# Nanobody mutations against a RidA family protein

The nanobody covers a mostly helical patch on a RidA family protein from Pseudomonadota, together with the loops beside it. The patch mixes small polar side chains with greasy ones and has acidic residues along one side.

Target sequence: MIGKKQVYGEIPGVPLSGAVRAGDFVFVSGQVPFDEDGKIVTGDITTQTVVVMERIKTLLQHAGCQMEDIVKCNCWLQDTSEFNDFNIVYTSYFSANFPARATVRADLMVDAKVEVDAIAWKPLVSS

Starting nanobody sequence: QVQLQESGGGLVQPGGSLRLSCAASGRTDGILGASWFRQAPGKEREFVAVAVWSKNKTFYADSVQGRFTVSRDDAKNTVYLQMNSLKPEDTAVYYCAILSKTDSGQQVFYWGQGTQVTVSS

The predicted pose of the binder on its target:
């Protein structure tokens, strides 16, 4: 694997990978609350945050990581008034040692309330 | 400051029920929601449930969905975890946690000390 990245969660024709491993680090693309049909889940910020965090969790699992391996999240919210409810759900995904985080207000590229990305660190030791 | 005290743990046979309590004291007027976690010996602490107070919504880990229920008593500042159909794999120390907003607007996460639940034949 020296000098070569590994990719996960590819969708044909979409110009991004769901996640990319480079050495000990895994970079998860910003997740929006898509359902199984590729539509934004109808619901409030709590429902959409659950969907986003579960999508991150699944992508990390494909790369051999868990939520506890996350060291950094960026969080983008459409509406700052929804931060409290976002934060309650977000924090439930971490049992200790919260990752570094930036949270900002932003208009998203899709009609969603929230987008979250993640960087995980898990040393890749020979199996 | 918010202080949390869990109670209600104990020894129970498989298939039994327990109700855990998490009593909050101190500055309770800023509480935004509550969570339950558990930690089995030799394992990482894991998510059980989260309740969002403003939305009256609760989300559960798949492993407990349909068996565990979160409720609360606002007059007592207490959150409950009703655990039904208990299994040996539910054996763990159970922790409650809350997210609270301080007077300055910061959000602070508080943990309880935990209560032991043992499911054994």

Residues are numbered sequentially along each chain, not by an antibody scheme. On the target, one side of the patch runs from Asp44 through Thr46 and Thr47 to Val50. The centre is the helical stretch from Phe83 to Ser92, which includes Asn84, Asp85, Asn87, Ile88 and Thr91. The far side is the loop from Phe94 to Phe98.

In the starting design, CDR2 of the binder lies over the first side. Its Lys57 forms a salt bridge with target Asp44, its Lys55 forms one with target Asp85, and its Phe59 rests on Thr46 and Val50. In CDR3, binder Leu99 and Gln107 meet the central helix, while Phe109 reaches Thr91 and Phe98. Framework residues Phe37, Arg45, Phe47 and Trp111 contact Ser92 or Ser95.

Every effect on binding described here comes from a structure prediction model's scoring of the interface, and the structures are likewise computed, not measured.

## Phenylalanine 59 to glutamate

Binding to the target under phenylalanine 59 to glutamate was predicted to be severely impaired. In CDR2, Phe59 had packed against target Thr46 and Val50. With Glu59 the model settled on no reliable placement, so there are no new contacts to compare. A likely reason is that a charged side chain is a poor partner for Val50. Phe59 stayed in the best design so far.

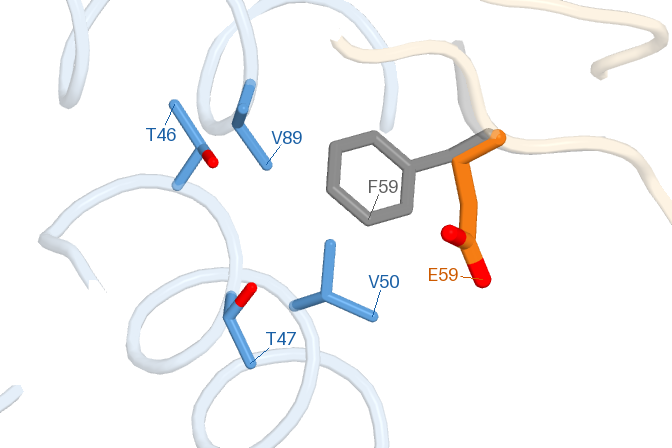
Phenylalanine 59 to glutamate, laid onto the earlier design's pose, with the old side chain in gray, the new one in orange and target residues Thr46, Thr47, Val50 and Val89 in blue. The close-ups each come from a single predicted structure, whose polar contacts are dashed; the text follows the consensus of the predictions, so the two can differ.

## Phenylalanine 109 to tyrosine

The next variant carried phenylalanine 109 to tyrosine on the binder; predicted affinity increased relative to the best design so far, by a clear margin. Residue 109 sits in CDR3, over target Thr91 and Phe98, and it packed on both before and after the mutation. Tyrosine keeps the aromatic ring and adds a hydroxyl, which may suit a site that is part polar, though the listed contacts did not change. Tyr109 was carried forward.

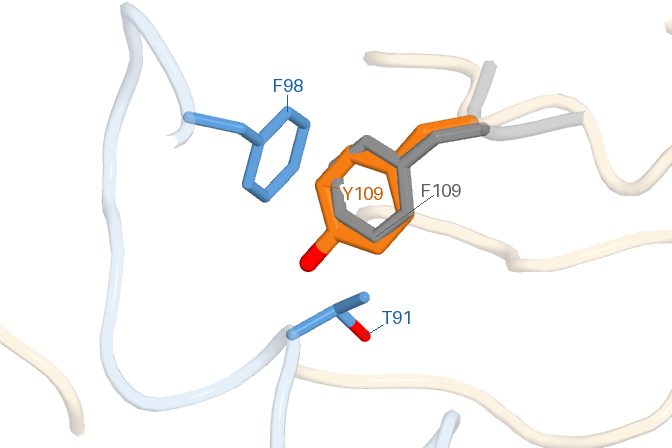
Phenylalanine 109 to tyrosine beside target residues Thr91 and Phe98.

## Glycine 33 to lysine

Assuming the binder acquired glycine 33 to lysine, its complex with the target was predicted to be much less stable. Gly33, in CDR1, only brushed target Ile88. Lys33 gave no dependable predicted placement. The side chain is long and charged where there had been none, and this probably leaves too little room near a greasy residue. Gly33 was kept.

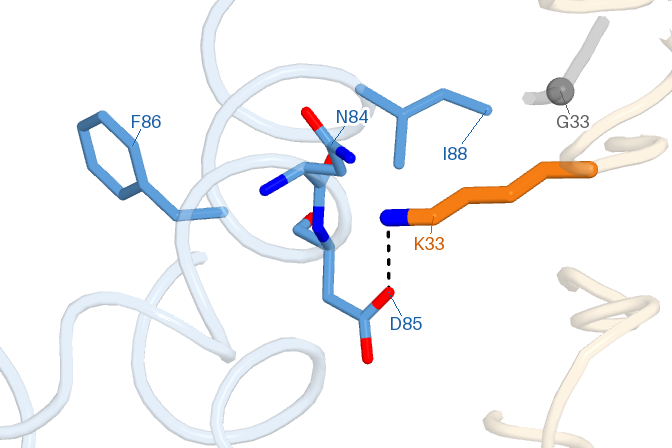
Glycine 33 to lysine near target residues Asn84, Asp85, Phe86 and Ile88.

## Valine 50 to isoleucine with lysine 57 to tyrosine

Consider valine 50 to isoleucine together with lysine 57 to tyrosine, a pair predicted to worsen binding greatly. Both residues are in CDR2. Val50 had packed on target Ile88 and Ser92, while Lys57 had paired with the acidic Asp44 and hydrogen-bonded to Thr46 and Thr47. The model could not place the double variant with confidence. Tyrosine has no positive charge to offer Asp44, which may have contributed, but the two mutations were not separated. Neither was kept.

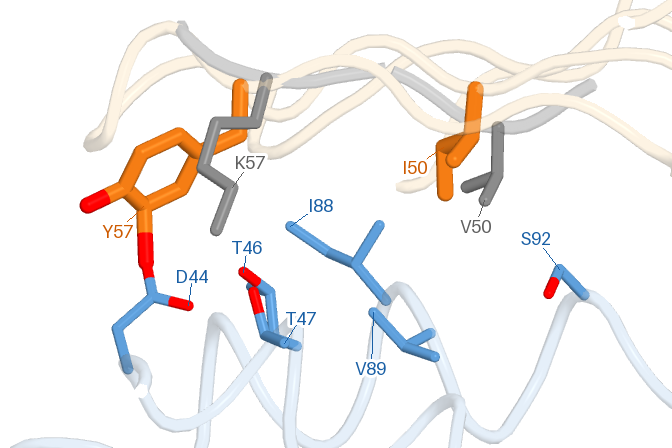
Valine 50 to isoleucine and lysine 57 to tyrosine, with target residues Asp44, Thr46, Thr47, Ile88, Val89 and Ser92.

## Lysine 57 to arginine with leucine 99 to glycine

In silico, lysine 57 to arginine combined with leucine 99 to glycine should lower affinity for the target substantially. Arg57 preserved the salt bridge to target Asp44 and the hydrogen bonds to Thr46 and Thr47. In CDR3, Leu99 had packed on target Asn87 and Ile88, whereas Gly99 hardly reached Ile88. Binder Lys55 also lost its packing on Asp44, and Gln107 its hydrogen bond to Asn84. The missing leucine side chain is the more visible loss, although the pair leaves the blame unassigned. The best design so far was unchanged.

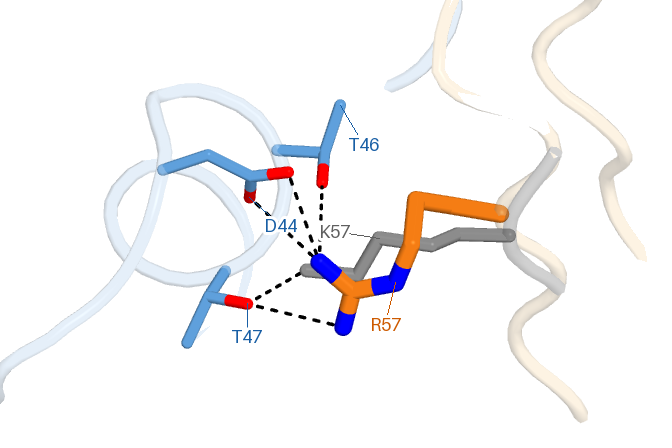
Lysine 57 to arginine at target residues Asp44, Thr46 and Thr47.

## Glycine 33 to alanine with valine 52 to isoleucine

Provided glycine 33 to alanine and valine 52 to isoleucine were both present, the binder's hold on the target was predicted to loosen markedly. Gly33 had lightly touched target Ile88, and Val52, in CDR2, had packed on Thr46, Asp85 and Ile88. No trustworthy placement emerged for the variant. Both mutations add bulk, so crowding is a possible cause, but neither can be singled out. Both were dropped.

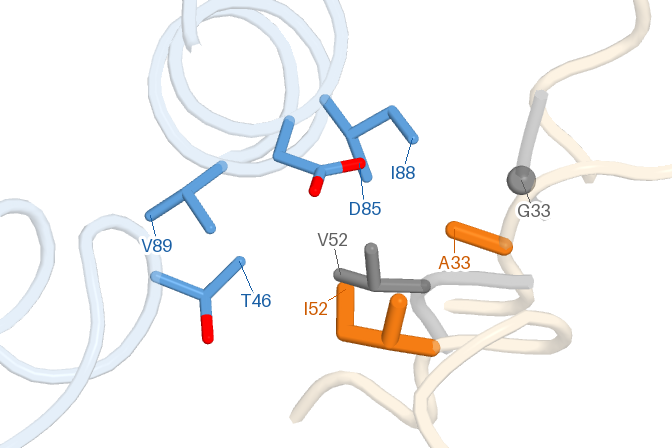
Glycine 33 to alanine and valine 52 to isoleucine, with target residues Thr46, Asp85, Ile88 and Val89.

## Phenylalanine 59 to tryptophan

Binding to the target under phenylalanine 59 to tryptophan was predicted to be strongly impaired. In the best design so far, Phe59 packed on target Thr46, Thr47 and Val50. Trp59 kept only Val50. The larger ring system probably fits this site less well, even though it is still aromatic. Phe59 remained.

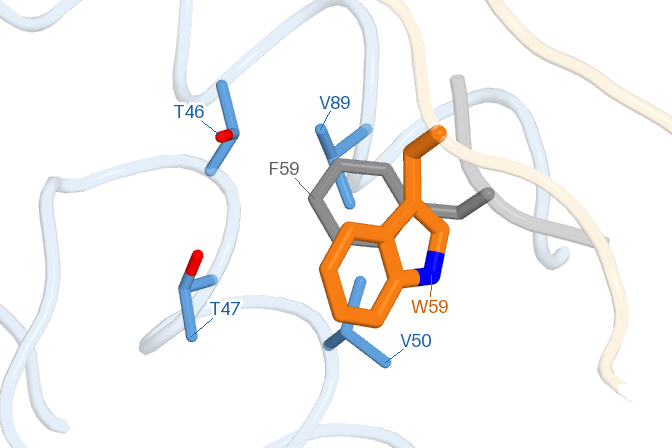
Phenylalanine 59 to tryptophan beside target residues Thr46, Thr47, Val50 and Val89.

## Alanine 34 to tyrosine with leucine 99 to tyrosine

This variant had alanine 34 to tyrosine and leucine 99 to tyrosine on the binder; predicted affinity was greatly decreased relative to the best design so far. Residue 34, in CDR1, had no steady contact with the target in either form. Tyr99 kept the packing on target Asn87 and Ile88 and added a hydrogen bond to Asn87, while binder Lys55 gained packing on Thr46. These contacts do not explain the drop. Both mutations were set aside.

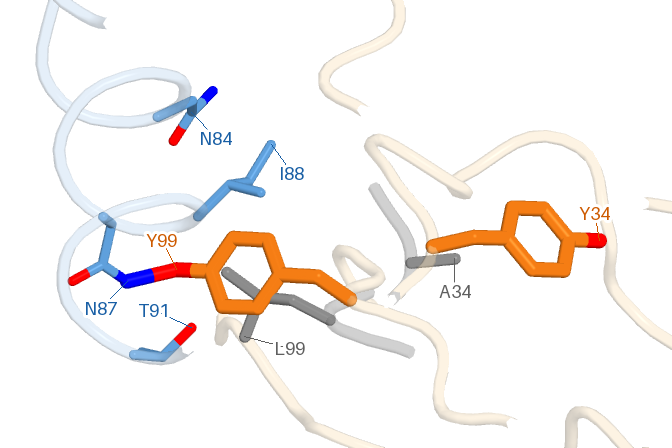
Alanine 34 to tyrosine and leucine 99 to tyrosine, with target residues Asn84, Asn87, Ile88 and Thr91.

## Leucine 32 to tyrosine with lysine 101 to tyrosine

Assuming the binder acquired leucine 32 to tyrosine and lysine 101 to tyrosine, the complex was predicted to be far less stable. Leu32, in CDR1, had packed on target Asn84; Tyr32 did so too, and added packing on Ile88 and a hydrogen bond to Asn87. Residue 101, in CDR3, made only slight contact with Asn84 throughout, and binder Leu99 gained packing on Thr91. Once more the contacts grew while the prediction fell, and they offer no explanation. Leu32 and Lys101 were retained.

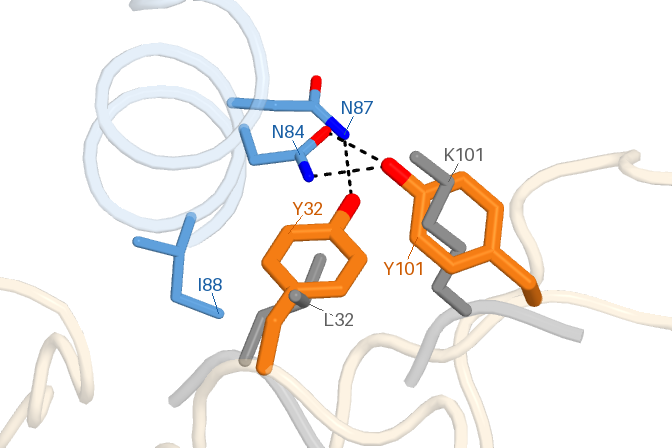
Leucine 32 to tyrosine and lysine 101 to tyrosine near target residues Asn84, Asn87 and Ile88.

## Glycine 33 to serine

Consider glycine 33 to serine, which was predicted to worsen binding by a wide margin. The starting contact was again the faint one between Gly33 and target Ile88, and Ser33 yielded no reliable placement. Serine is small but polar, and even that much side chain may be unwelcome beside Ile88. The glycine stayed.

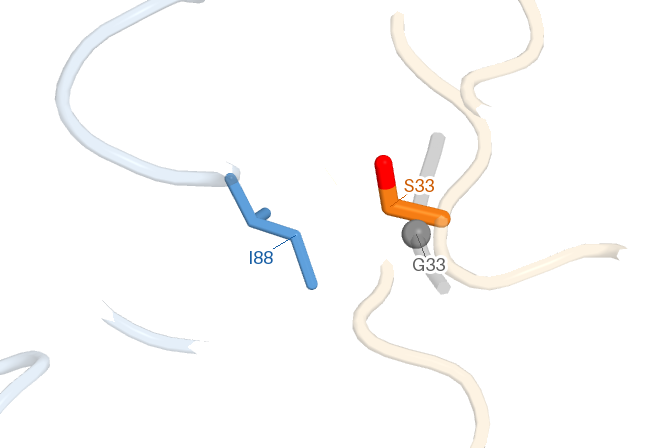
Glycine 33 to serine beside target residue Ile88.

## Tyrosine 109 to leucine

In silico, tyrosine 109 to leucine should lower affinity for the target, by a clear margin. Tyr109 had packed on target Thr91 and Phe98; Leu109 held on to Phe98 only. Binder Lys55 gained packing on Asp85, without making up the difference. Leucine lacks both the ring and the hydroxyl, which plausibly accounts for the weaker fit. Tyr109 was kept.

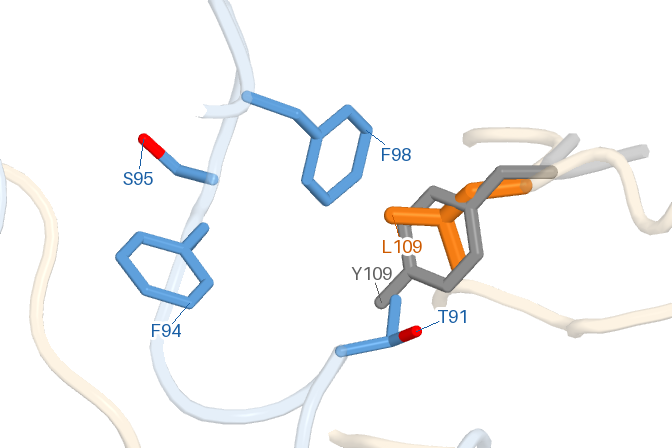
Tyrosine 109 to leucine, with target residues Thr91, Phe94, Ser95 and Phe98.

## Phenylalanine 59 to leucine

Provided phenylalanine 59 to leucine was present, the binder's hold on the target was predicted to loosen, again clearly. Leu59 still packed on target Val50 and picked up Val89, but it lost Thr46 and Thr47. Elsewhere, binder Phe37 lost its packing on Ser95. Leucine is greasy but smaller than phenylalanine and has no ring, so it probably covers the threonines less well. Phe59 stayed in place.

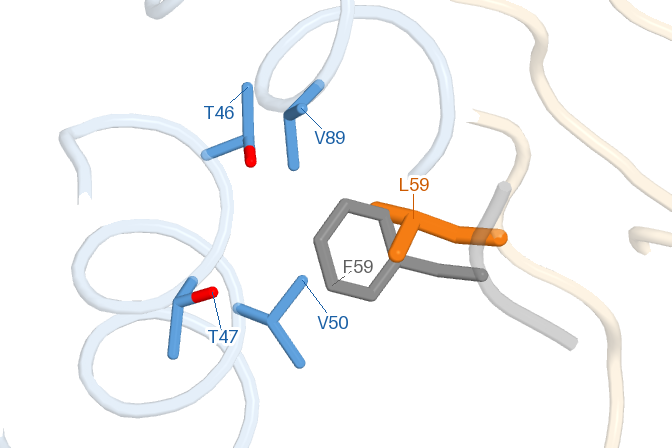
Phenylalanine 59 to leucine beside target residues Thr46, Thr47, Val50 and Val89.

## Glutamine 107 to phenylalanine with tyrosine 109 to arginine

Binding to the target under glutamine 107 to phenylalanine and tyrosine 109 to arginine was predicted to be greatly improved. Gln107 had packed on target Phe83 and hydrogen-bonded to Asn84 and Asn87. Phe107 gave up those hydrogen bonds and packed on all three residues. Arg109 kept Phe98 and formed hydrogen bonds to the target's backbone at Thr91, Phe94 and Ala96.

Other binder residues gained contacts too: Arg45 a hydrogen bond from its backbone to Ser95, Leu99 packing on Thr91, and Lys101 a hydrogen bond to Asn84. Arginine's ability to form several hydrogen bonds probably helped, but the pair does not show how much each mutation gave. Phe107 and Arg109 were both carried forward.

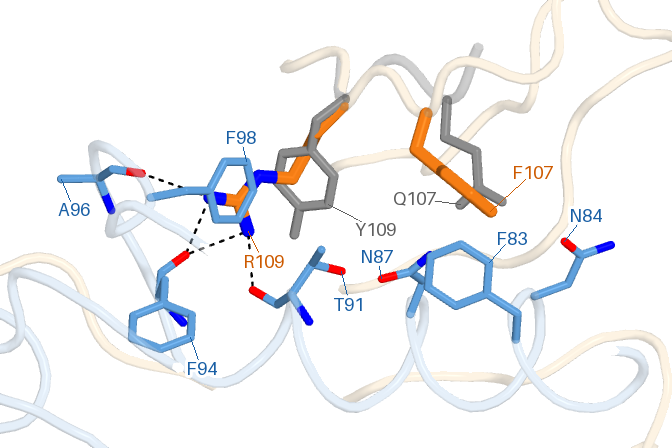
Glutamine 107 to phenylalanine and tyrosine 109 to arginine, with target residues Phe83, Asn84, Asn87, Thr91, Phe94, Ala96 and Phe98.

## Leucine 99 to glycine with arginine 109 to leucine

The next variant had leucine 99 to glycine and arginine 109 to leucine on the binder; predicted affinity was sharply decreased relative to the best design so far. Gly99 kept only a trace of contact with target Ile88, losing Asn87 and Thr91. Leu109 still packed on Phe98 but made none of arginine's backbone hydrogen bonds.

Binder Arg45, Lys57 and Lys101 also lost hydrogen bonds, to Ser95, Thr46 and Asn84 respectively. Phe107 gained packing on Ile88 and Thr91, and Lys55 on Thr46. Leucine cannot replace arginine's hydrogen bonds, a probable part of the cost, though the two mutations' shares are unknown. Leu99 and Arg109 were kept.

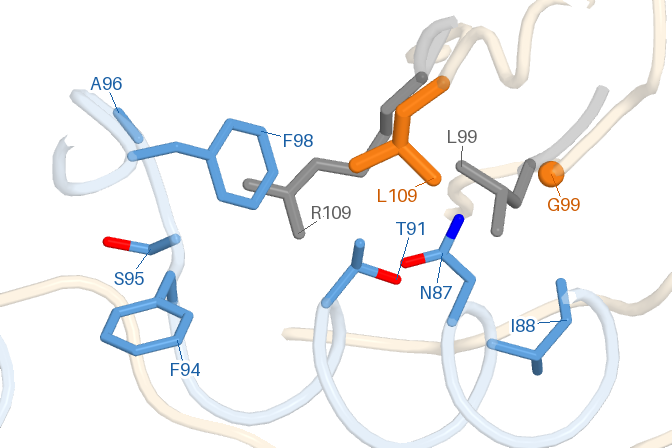
Leucine 99 to glycine and arginine 109 to leucine, with target residues Asn87, Ile88, Thr91, Phe94, Ser95, Ala96 and Phe98.

## Leucine 99 to isoleucine with arginine 109 to isoleucine

Assuming the binder acquired leucine 99 to isoleucine and arginine 109 to isoleucine, the complex was predicted to be less stable, by a clear margin. Ile99 packed on target Ile88 but no longer on Asn87 or Thr91. Ile109 packed on Thr91 and Phe98 without the hydrogen bonds to the target's backbone, and binder Arg45 lost its own to Ser95. The loss of polar contacts at 109 fits the result, but the pair cannot isolate it. Neither mutation was adopted.

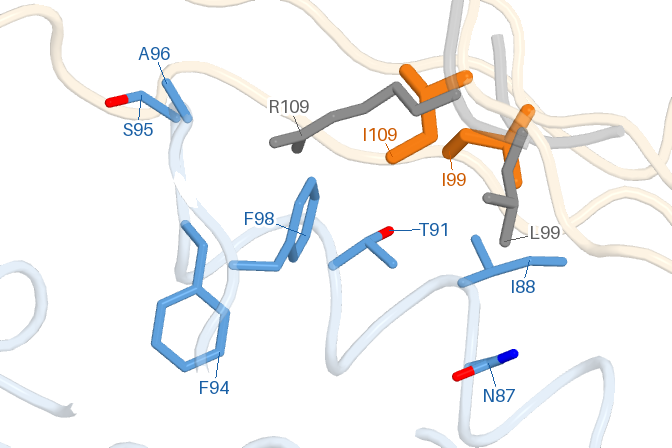
Leucine 99 to isoleucine and arginine 109 to isoleucine, with target residues Asn87, Ile88, Thr91, Phe94, Ser95, Ala96 and Phe98.

## Serine 54 to leucine with arginine 109 to leucine

Consider serine 54 to leucine with arginine 109 to leucine, a pair predicted to worsen binding severely. Ser54, in CDR2, had hydrogen-bonded to target Asp85, and Arg109 had held the backbone of Thr91, Phe94 and Ala96. The variant had no dependable placement. Leucine's side chain cannot form hydrogen bonds at either position, a plausible but unseparated cause. Ser54 and Arg109 stayed.

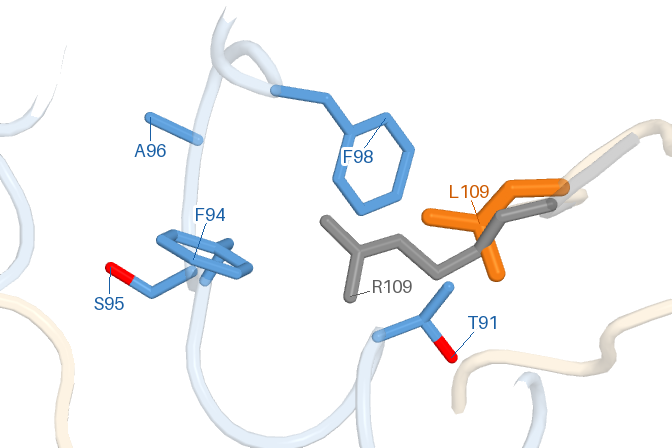
Arginine 109 to leucine, laid onto the earlier design's pose, with target residues Thr91, Phe94, Ser95, Ala96 and Phe98.

## The overall best design

The best design overall was the one carrying Phe107 and Arg109, with every other residue as in the starting nanobody. It was predicted to bind far better than the start.

Final nanobody sequence: QVQLQESGGGLVQPGGSLRLSCAASGRTDGILGASWFRQAPGKEREFVAVAVWSKNKTFYADSVQGRFTVSRDDAKNTVYLQMNSLKPEDTAVYYCAILSKTDSGQFVRYWGQGTQVTVSS

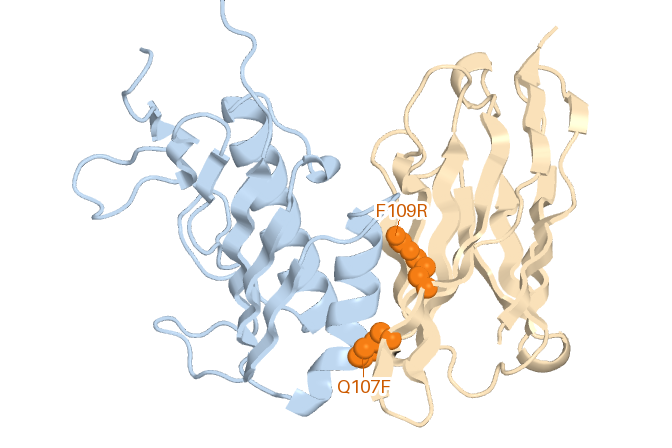
The whole final complex, with the target in pale blue, the binder in pale orange and the side chains that differ from the start shown as orange spheres.

## What this target wants from a binder

The predictions favor phenylalanine at binder position 59, against target Thr46, Thr47 and Val50. Glutamate, tryptophan and leucine were each tested there alone, and each scored worse. They also favor glycine at 33, near Ile88: lysine and serine failed alone, and alanine failed in a pair.

At 109, a side chain that combines packing on Phe98 with polar reach looks best. Tyrosine scored above phenylalanine and leucine in single changes. Arginine came out higher still, but only alongside Phe107, so the credit is shared. Purely greasy leucine or isoleucine is best avoided there.

Other lessons are less certain because the mutations came in pairs. Leucine at 99 was never improved upon by glycine, tyrosine or isoleucine. A positive charge at 57 suits target Asp44, yet neither arginine nor tyrosine was tried there alone. Keeping Val50, Val52 and Ser54 is the cautious choice, as is keeping Leu32 and Lys101. More contacts did not always mean a better prediction, and whether any of these designs really binds remains unknown.